A nanobody against a betaproteobacterial dihydrofolate reductase

The nanobody covered a surface of dihydrofolate reductase built from helices and loops, where a hydrophobic patch lay between an exposed tryptophan and a cluster of basic side chains.

Target sequence: MSENNVIGIDNSLPWHLSGDLKRFKAITTGHQIVMGRKTYESIGKPLPNRVNFVLTRNSDLKIDGVHVISSLNDISDSDKKTFIIGGGEIYSQLIDSCDELLVTKIHREIHGDAFFPMIDASVWSLVDQSEKLNENDIEFSYLTYRKI

Starting nanobody: QVQLQESGGGLVQAGGSLRLSCAASGRTSSIYATGWFRQAPGKEREFVATIGSSGGNIYYTDSVKGRFTISRDNAKNTVYLQMNSLKPDDTAVYYCAALGSALFAGDDDEYYAYWGQGTQVTVSS

Modelled complex:
Amino acid sequence: MSENNVIGIDNSLPWHLSGDLKRFKAITTGHQIVMGRKTYESIGKPLPNRVNFVLTRNSDLKIDGVHVISSLNDISDSDKKTFIIGGGEIYSQLIDSCDELLVTKIHREIHGDAFFPMIDASVWSLVDQSEKLNENDIEFSYLTYRKI
Amino acid sequence: QVQLQESGGGLVQAGGSLRLSCAASGRTSSIYATGWFRQAPGKEREFVATIGSSGGNIYYTDSVKGRFTISRDNAKNTVYLQMNSLKPDDTAVYYCAALGSALFAGDDDEYYAYWGQGTQVTVSS
Repeated sequence: MSENNVIGIDNSLPWHLSGDLKRFKAITTGHQIVMGRKTYESIGKPLPNRVNFVLTRNSDLKIDGVHVISSLNDISDSDKKTFIIGGGEIYSQLIDSCDELLVTKIHREIHGDAFFPMIDASVWSLVDQSEKLNENDIEFSYLTYRKI
Repeated sequence: QVQLQESGGGLVQAGGSLRLSCAASGRTSSIYATGWFRQAPGKEREFVATIGSSGGNIYYTDSVKGRFTISRDNAKNTVYLQMNSLKPDDTAVYYCAALGSALFAGDDDEYYAYWGQGTQVTVSS
């Protein structure tokens, strides 16, 4: 059975923590990823070893190596997980359709543009939290949320 | 839509210096960061250094800190890697690479969308 999951890469830092990027790759490899058109254009290529979906209202758009869709309902492979990888507009549109949120929490104040939507505690329950990790003097944890 | 061309490789004695250049052409406004990876014979390609398109956000792998300096000339759309105090272990093919997005800015080469052809650096003992 397929699951719709959000995996948030926290872009509040100008350089990803190496461990966080490795975790993202490990979790999403072999599965389906969904992103907005602007996010795809900024990446510049499909991510390898994953089925790449771009969500857009433009039904005429074609991209080599990418499945262009207008709705999550257009994804039919029930044997694979689906990960919503962003950006922020796509997170906001799709978070209510997801079963789990996989979040990297940076344990300090971060100044940046809109990254991950605010998590509504009346809707989402924290069901797992990693130990505190440290890389380059930045403390962080991996959190898993599930709908109540 | 972005092309990268390295130059400046060659043969140098240990303790010597080389300066690599990476000229970008095409849609250079789409570049978030430009950097260098290297691959020695029989080894995996490894991150060396990166610089953001604004000239900030500079990062180095530990083995080159203090010896290598990355810089850019915005007027020429060119990134430089000044390599000083070269060691035989620095021998590798050096690749210029560019990221289009902060989303995956890091030391994993699979997320870099644009690559040069590589330039050989050989450091003799």

Leu21, Phe24 and Ile43 from the target's helices formed the patch with the loop residues Ile9 and Leu47. Trp15 lay on one flank, and Lys25, Lys45 and Arg50 on another. The nanobody engaged this surface mainly through CDR3, its third binding loop.

All structures and binding changes were computed, and none was confirmed by measurement. Each mutant was built on and compared with the reference, the best design so far. Numbering is sequential along each chain, not by an antibody scheme. Swapped residues belong to the binder, and their contact partners to the target.

1. The mutant p.Ala102Ser + p.Ala105Tyr altered CDR3, where Ala102 grazed His16, and Ala105 rested on Trp15 and made a backbone hydrogen bond with His16. With these swaps in place, predicted binding was weaker than for the reference. No reliable pose emerged. Tyrosine may have been too bulky beside Trp15, although the serine could also have contributed.

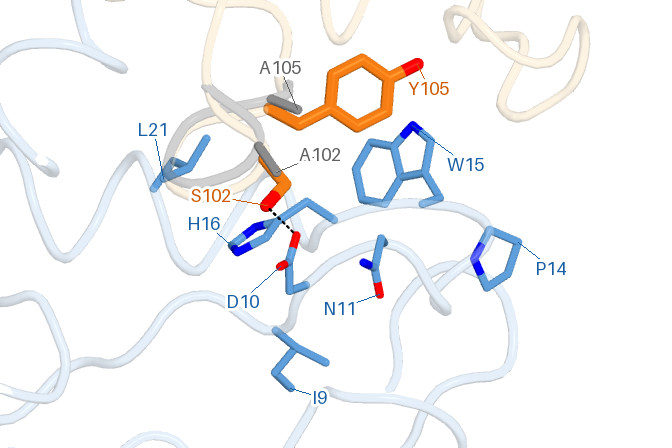
The swaps p.Ala102Ser + p.Ala105Tyr near target Trp15 and His16, with old side chains gray, new ones orange and target residues blue. Each close-up shows one of several predicted models, with close polar atoms joined by dashes; the text follows the consensus of the predictions, so the two can differ.

2. In p.Tyr32Gly + p.Asp108Asn, the CDR1 tyrosine had hydrogen-bonded to the Pro14 backbone, and the CDR3 aspartate had formed a salt bridge with Lys25. Benchmarked against the reference, this mutant ranked far lower for predicted binding. Its placement was uncertain. Glycine has no side chain and asparagine no charge, so two polar anchors were probably lost together.

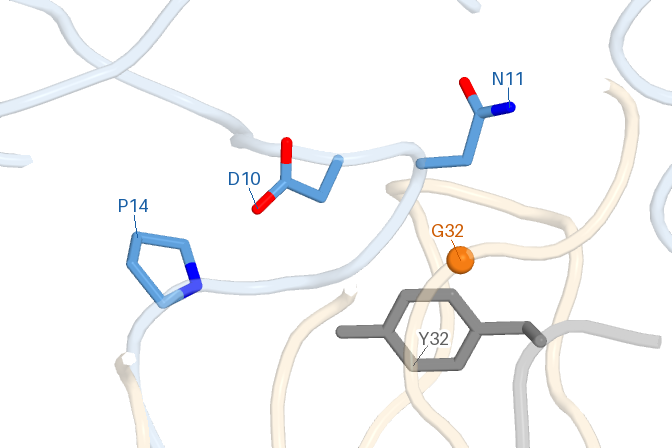
The swap p.Tyr32Gly near target Asn11 and Pro14.

3. The pair p.Phe104Ile + p.Glu110Asp changed two CDR3 residues. Phe104 had packed against Ile9, Phe24, Ile43 and Leu47, while Glu110 lay against Pro48 and formed salt bridges with Lys25 and Arg50. The computed result was a large loss in binding relative to the reference. No dependable complex was modelled. Both replacements kept the general chemistry but shortened the reach, which may have mattered at either site.

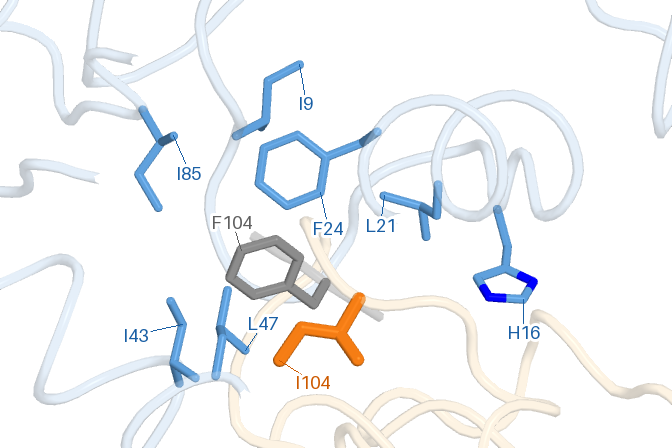
The swap p.Phe104Ile among target Ile9, Phe24, Ile43 and Leu47.

4. In p.Gly52Ile + p.Tyr111Phe, the CDR2 glycine had no steady partner, and the CDR3 tyrosine lay against Leu21, Phe24 and Leu47. With both in place, predicted binding was stronger, and this mutant became the reference. Phe111 kept the same partners, Ile52 brushed Pro14 and Trp15, and binder Asn57 stopped packing on Pro14. Shedding a hydroxyl may have suited the nonpolar patch, but neither swap was tested alone.

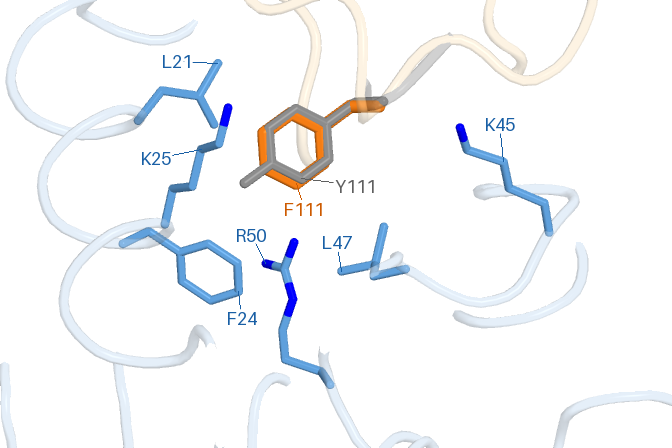
The swap p.Tyr111Phe beside target Leu21, Phe24 and Leu47.

5. The CDR3 mutant p.Asp108Pro + p.Tyr112Phe replaced the aspartate paired with Lys25 and a tyrosine whose backbone hydrogen-bonded to Lys45. It ranked far below the reference for predicted binding. The model gave no trustworthy pose. Phenylalanine could in principle keep a backbone bond, so suspicion fell more on proline, which removes the charge and constrains the loop.

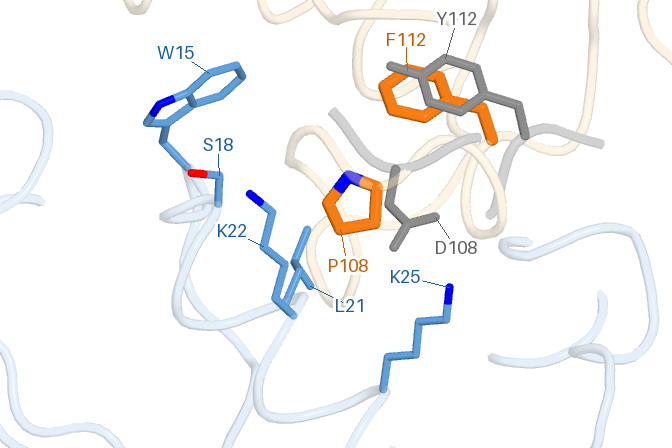
The swaps p.Asp108Pro + p.Tyr112Phe, with target Leu21, Lys22 and Lys25.

6. The single swap p.Tyr32Glu replaced the CDR1 side chain that bonded to the Pro14 backbone. The predicted result was a loss in binding relative to the reference. Glu32 found no steady partner. Binder Phe47 and Thr50 lost their packing on Trp15, and Leu103 on Ile9, despite new contacts from binder Tyr59 to His16 and Gly100 to Ser42. The tyrosine, which unlike glutamate or glycine can donate a side-chain hydrogen bond, may have helped seat this flank.

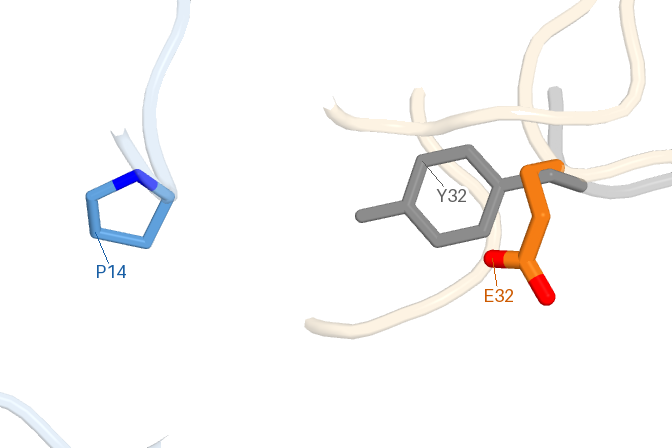
The swap p.Tyr32Glu beside target Pro14.

7. In CDR3, p.Ser101Val + p.Phe111Arg replaced a serine hydrogen-bonded to Ser42 and the ring lying on Leu21, Phe24 and Leu47. With these swaps, predicted binding was much weaker than for the reference. No pose could be assigned with confidence. Valine lacks the hydroxyl, and arginine would bring positive charge into a hydrophobic patch bordered by lysines, so either could have been costly.

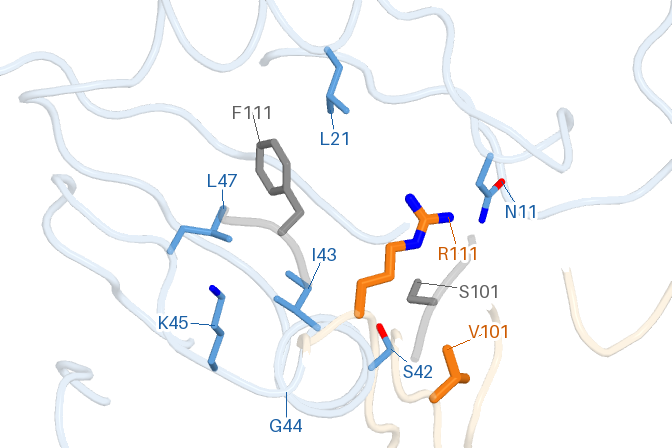
The swaps p.Ser101Val + p.Phe111Arg laid onto the earlier design's pose, near target Leu21, Ser42 and Leu47.

8. The mutant p.Ser101Arg changed only the serine that packed against and bonded to Ser42. Benchmarked against the reference, it ranked far lower for predicted binding. Its pose was unresolved. Arginine can form hydrogen bonds, so its length or charge was the likelier problem.

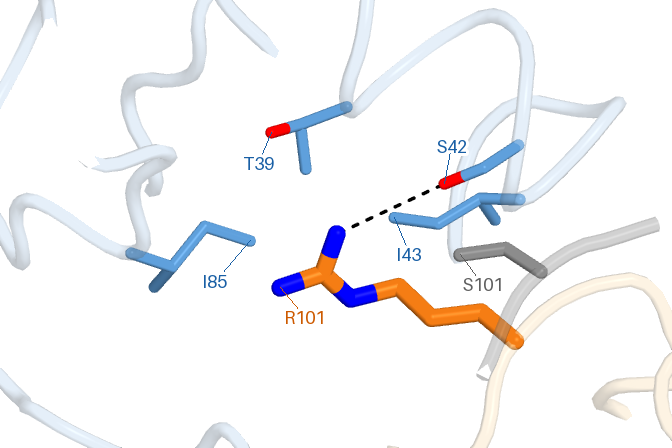
The swap p.Ser101Arg near target Thr39, Ser42 and Ile43.

9. The pair p.Ser101Phe + p.Ala105His replaced the same serine and the alanine whose backbone bonded with His16. The computed outcome was a large drop in binding from the reference. No credible pose was obtained. Rings may have crowded both sites, in keeping with the earlier bulky replacements at each.

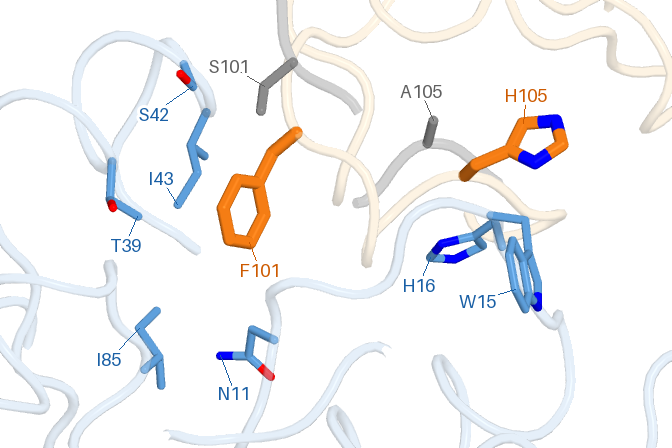
The swaps p.Ser101Phe + p.Ala105His near target Trp15, His16 and Ser42.

10. In CDR2, p.Tyr59Phe removed the hydroxyl from a ring resting on Trp15. With this swap, predicted binding was about the same, and the reference was retained. Phe59 packed on Trp15 too, suggesting that the hydroxyl contributed little.

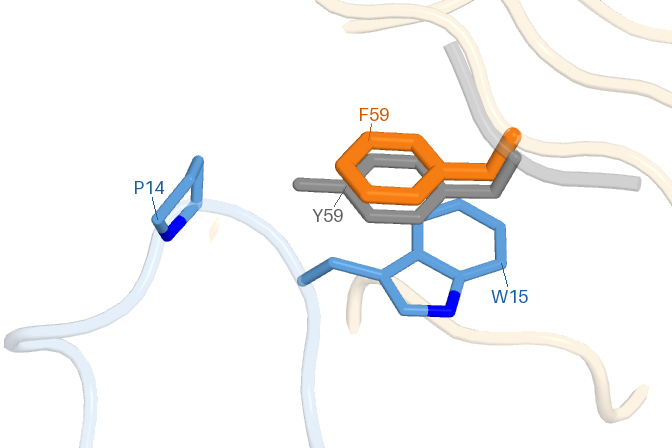
The swap p.Tyr59Phe beside target Pro14 and Trp15.

11. The CDR3 swap p.Leu103Phe replaced a leucine touching Ile9 and Ile43. The mutant ranked higher for predicted binding and became the reference. Phe103 packed on Ile9, Asp20, Leu21 and Phe24, and its backbone bonded to Asn11. Binder Ser101 and Ala102 also met Asn11, and Phe111 reached Lys25, while hydrogen bonds from binder Ser101 to Ser42, Ala105 to His16 and Asp107 to Ser18 were lost. Fuller filling of the hydrophobic patch apparently outweighed those losses.

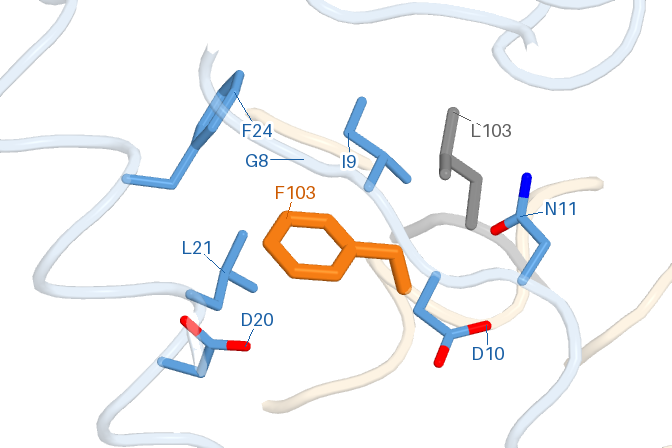
The swap p.Leu103Phe among target Ile9, Asp20, Leu21 and Phe24.

12. In p.Phe104Leu + p.Asp108Asn, the CDR3 ring had spanned Ile9, Leu21, Phe24, Ile43 and Leu47, and the aspartate had paired with Lys25. The predicted result was a large loss in binding relative to the reference. Leu104 no longer reached Ile9 or Leu21, and Asn108 only skimmed Leu21 and Lys25. Binder Phe103 also lost Ile9 and Asp20. Poorer packing and the missing salt bridge were both plausible causes.

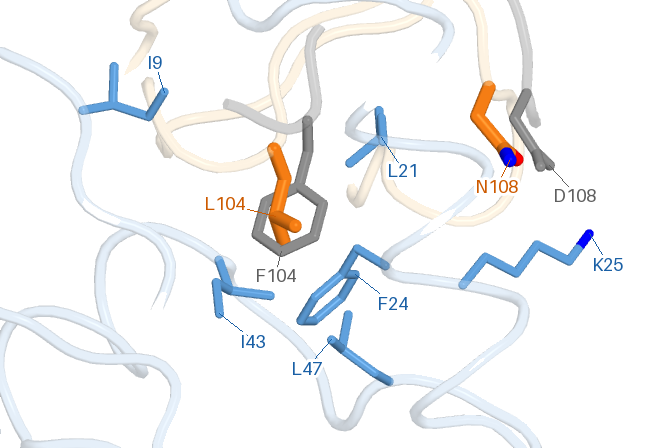
The swaps p.Phe104Leu + p.Asp108Asn near target Ile9, Leu21, Phe24 and Lys25.

13. The mutant p.Gly106Thr added a side chain to a CDR3 residue that had only grazed His16. With it, predicted binding was much weaker than for the reference. No reliable pose was found, and so light a contact did not explain the result. The loop may have needed a backbone shape that glycine allows and branched threonine resists.

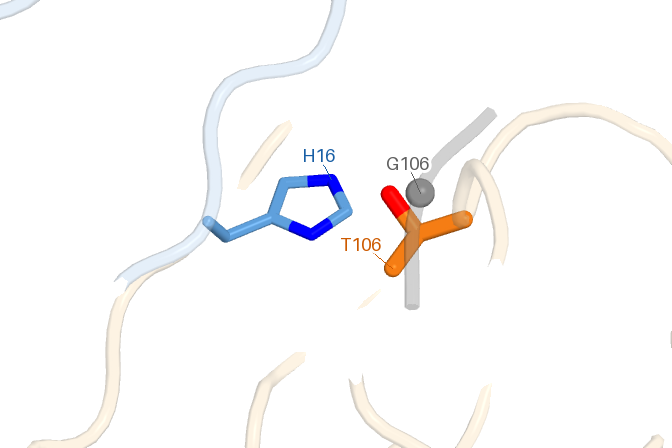
The swap p.Gly106Thr beside target His16.

14. In p.Asn57Lys + p.Ser101Asn, the CDR2 asparagine had brushed Pro14 and Trp15, while the CDR3 serine bonded to Asn11 and, backbone to backbone, with Ser42. This mutant ranked higher for predicted binding and became the reference. Asn101 kept the backbone bond, added another hydrogen bond to Ser42 and packed on Ser42 and Ile43. Lys57 only skimmed His16, and binder Ala102 left Asn11. A compact, neutral amide plausibly fitted where valine, arginine and phenylalanine had not, although its effect was not separated from the lysine's.

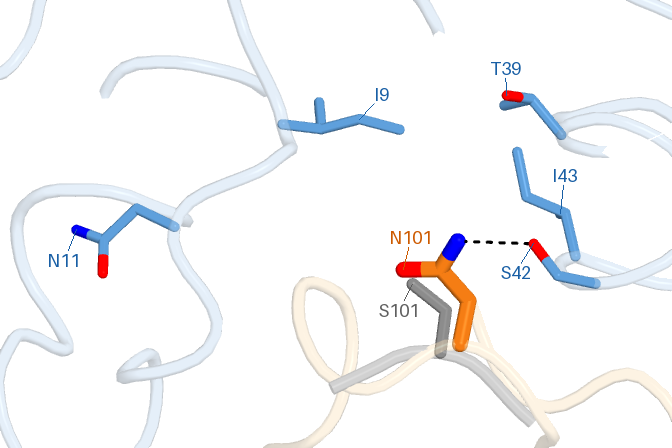
The swap p.Ser101Asn near target Asn11, Ser42 and Ile43.

15. The pair p.Tyr59Ile + p.Glu110Lys replaced the CDR2 ring on Trp15 and the CDR3 glutamate bridging Lys25 and Arg50. The computed result was a steep loss in binding against the reference. The pose was indeterminate. Lysine would probably be repelled by those basic residues, and isoleucine offered Trp15 no flat face.

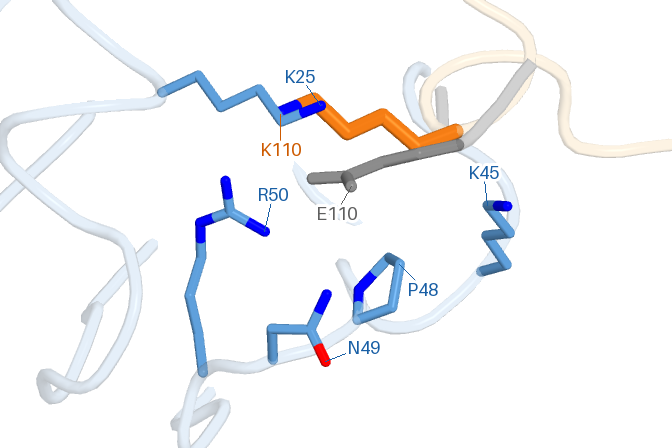
The swap p.Glu110Lys laid onto the earlier design's pose, near target Lys25, Lys45 and Arg50.

16. In p.Thr50Ser + p.Tyr112Gln, the CDR2 threonine had packed on Trp15, and the CDR3 tyrosine had bonded to Lys45 through its backbone. With both swaps, predicted binding was much weaker than for the reference. No convincing pose emerged, and the contacts explained little. The lost methyl may have loosened packing on Trp15, or the tyrosine may have supported the loop.

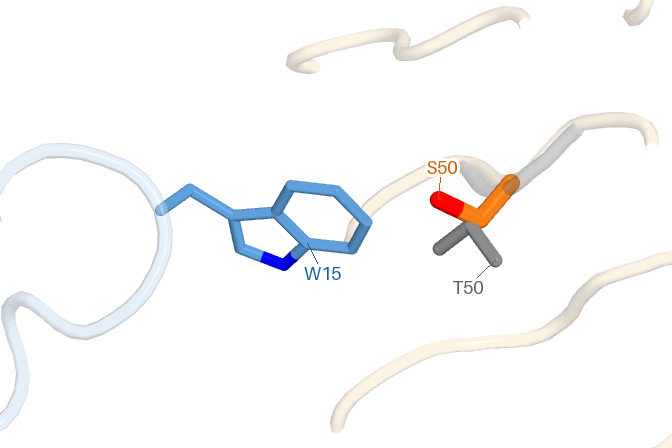
The swap p.Thr50Ser laid onto the earlier design's pose, beside target Trp15.

17. The CDR3 mutant p.Asp107Leu + p.Glu110Gln replaced an aspartate in slight contact with Trp15 and the glutamate paired with Lys25 and Arg50. Benchmarked against the reference, it ranked far lower for predicted binding. Its placement remained uncertain. Glutamine keeps glutamate's length but cannot form salt bridges, suggesting a need for charge, though the leucine may have shared the blame.

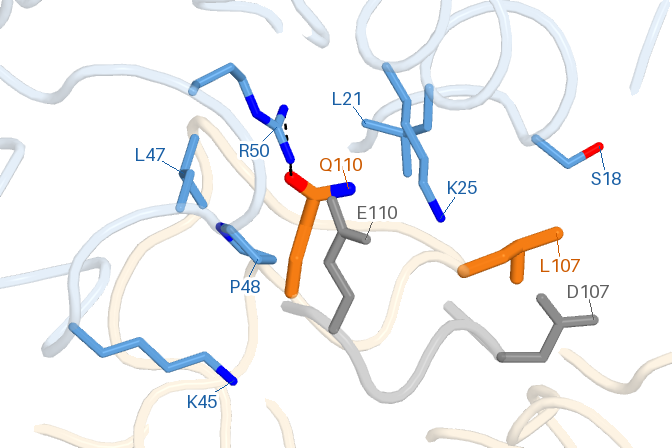
The swaps p.Asp107Leu + p.Glu110Gln near target Ser18, Lys25 and Arg50.

The best design was mutant 14, carrying p.Gly52Ile + p.Asn57Lys + p.Ser101Asn + p.Leu103Phe + p.Tyr111Phe. Its interface was modelled confidently, and its predicted binding ranked far above that of the starting nanobody.

Final nanobody: QVQLQESGGGLVQAGGSLRLSCAASGRTSSIYATGWFRQAPGKEREFVATIISSGGKIYYTDSVKGRFTISRDNAKNTVYLQMNSLKPDDTAVYYCAALGNAFFAGDDDEFYAYWGQGTQVTVSS

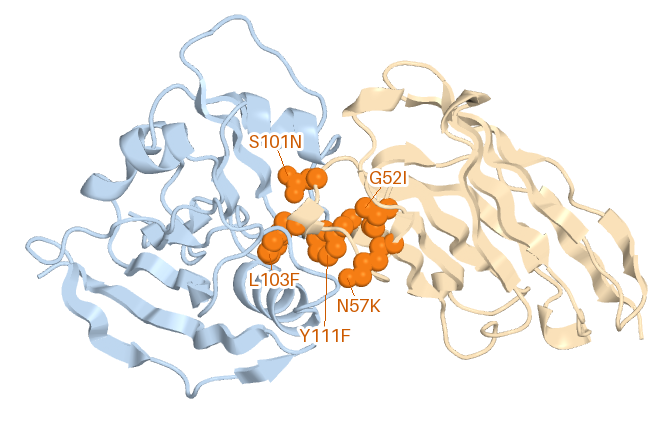
The whole final complex, with the target pale blue, the binder pale orange and side chains that differ from the start as orange spheres.

The predictions favored aromatic rings at binder positions 103, 104 and 111, covering the target's patch of Ile9, Leu21, Phe24, Ile43 and Leu47. Only the gain from Phe103 was isolated. They also favored acidic Asp108 and Glu110 facing target Lys25 and Arg50, although these were only ever changed alongside other swaps. Binder position 101 suited a small, neutral hydrogen-bonding side chain next to target Ser42. Around target Pro14 and Trp15, the preferred binder residues were Tyr32, Thr50, a small Ala105 and either tyrosine or phenylalanine at 59.

The changes to avoid, on these predictions, were bulk at binder positions 101 and 105, a smaller aliphatic residue at 104, positive charge at 111, neutralizing 108, shortening, neutralizing or reversing the acid at 110, and replacing Tyr32, Tyr112 or the flexible Gly106.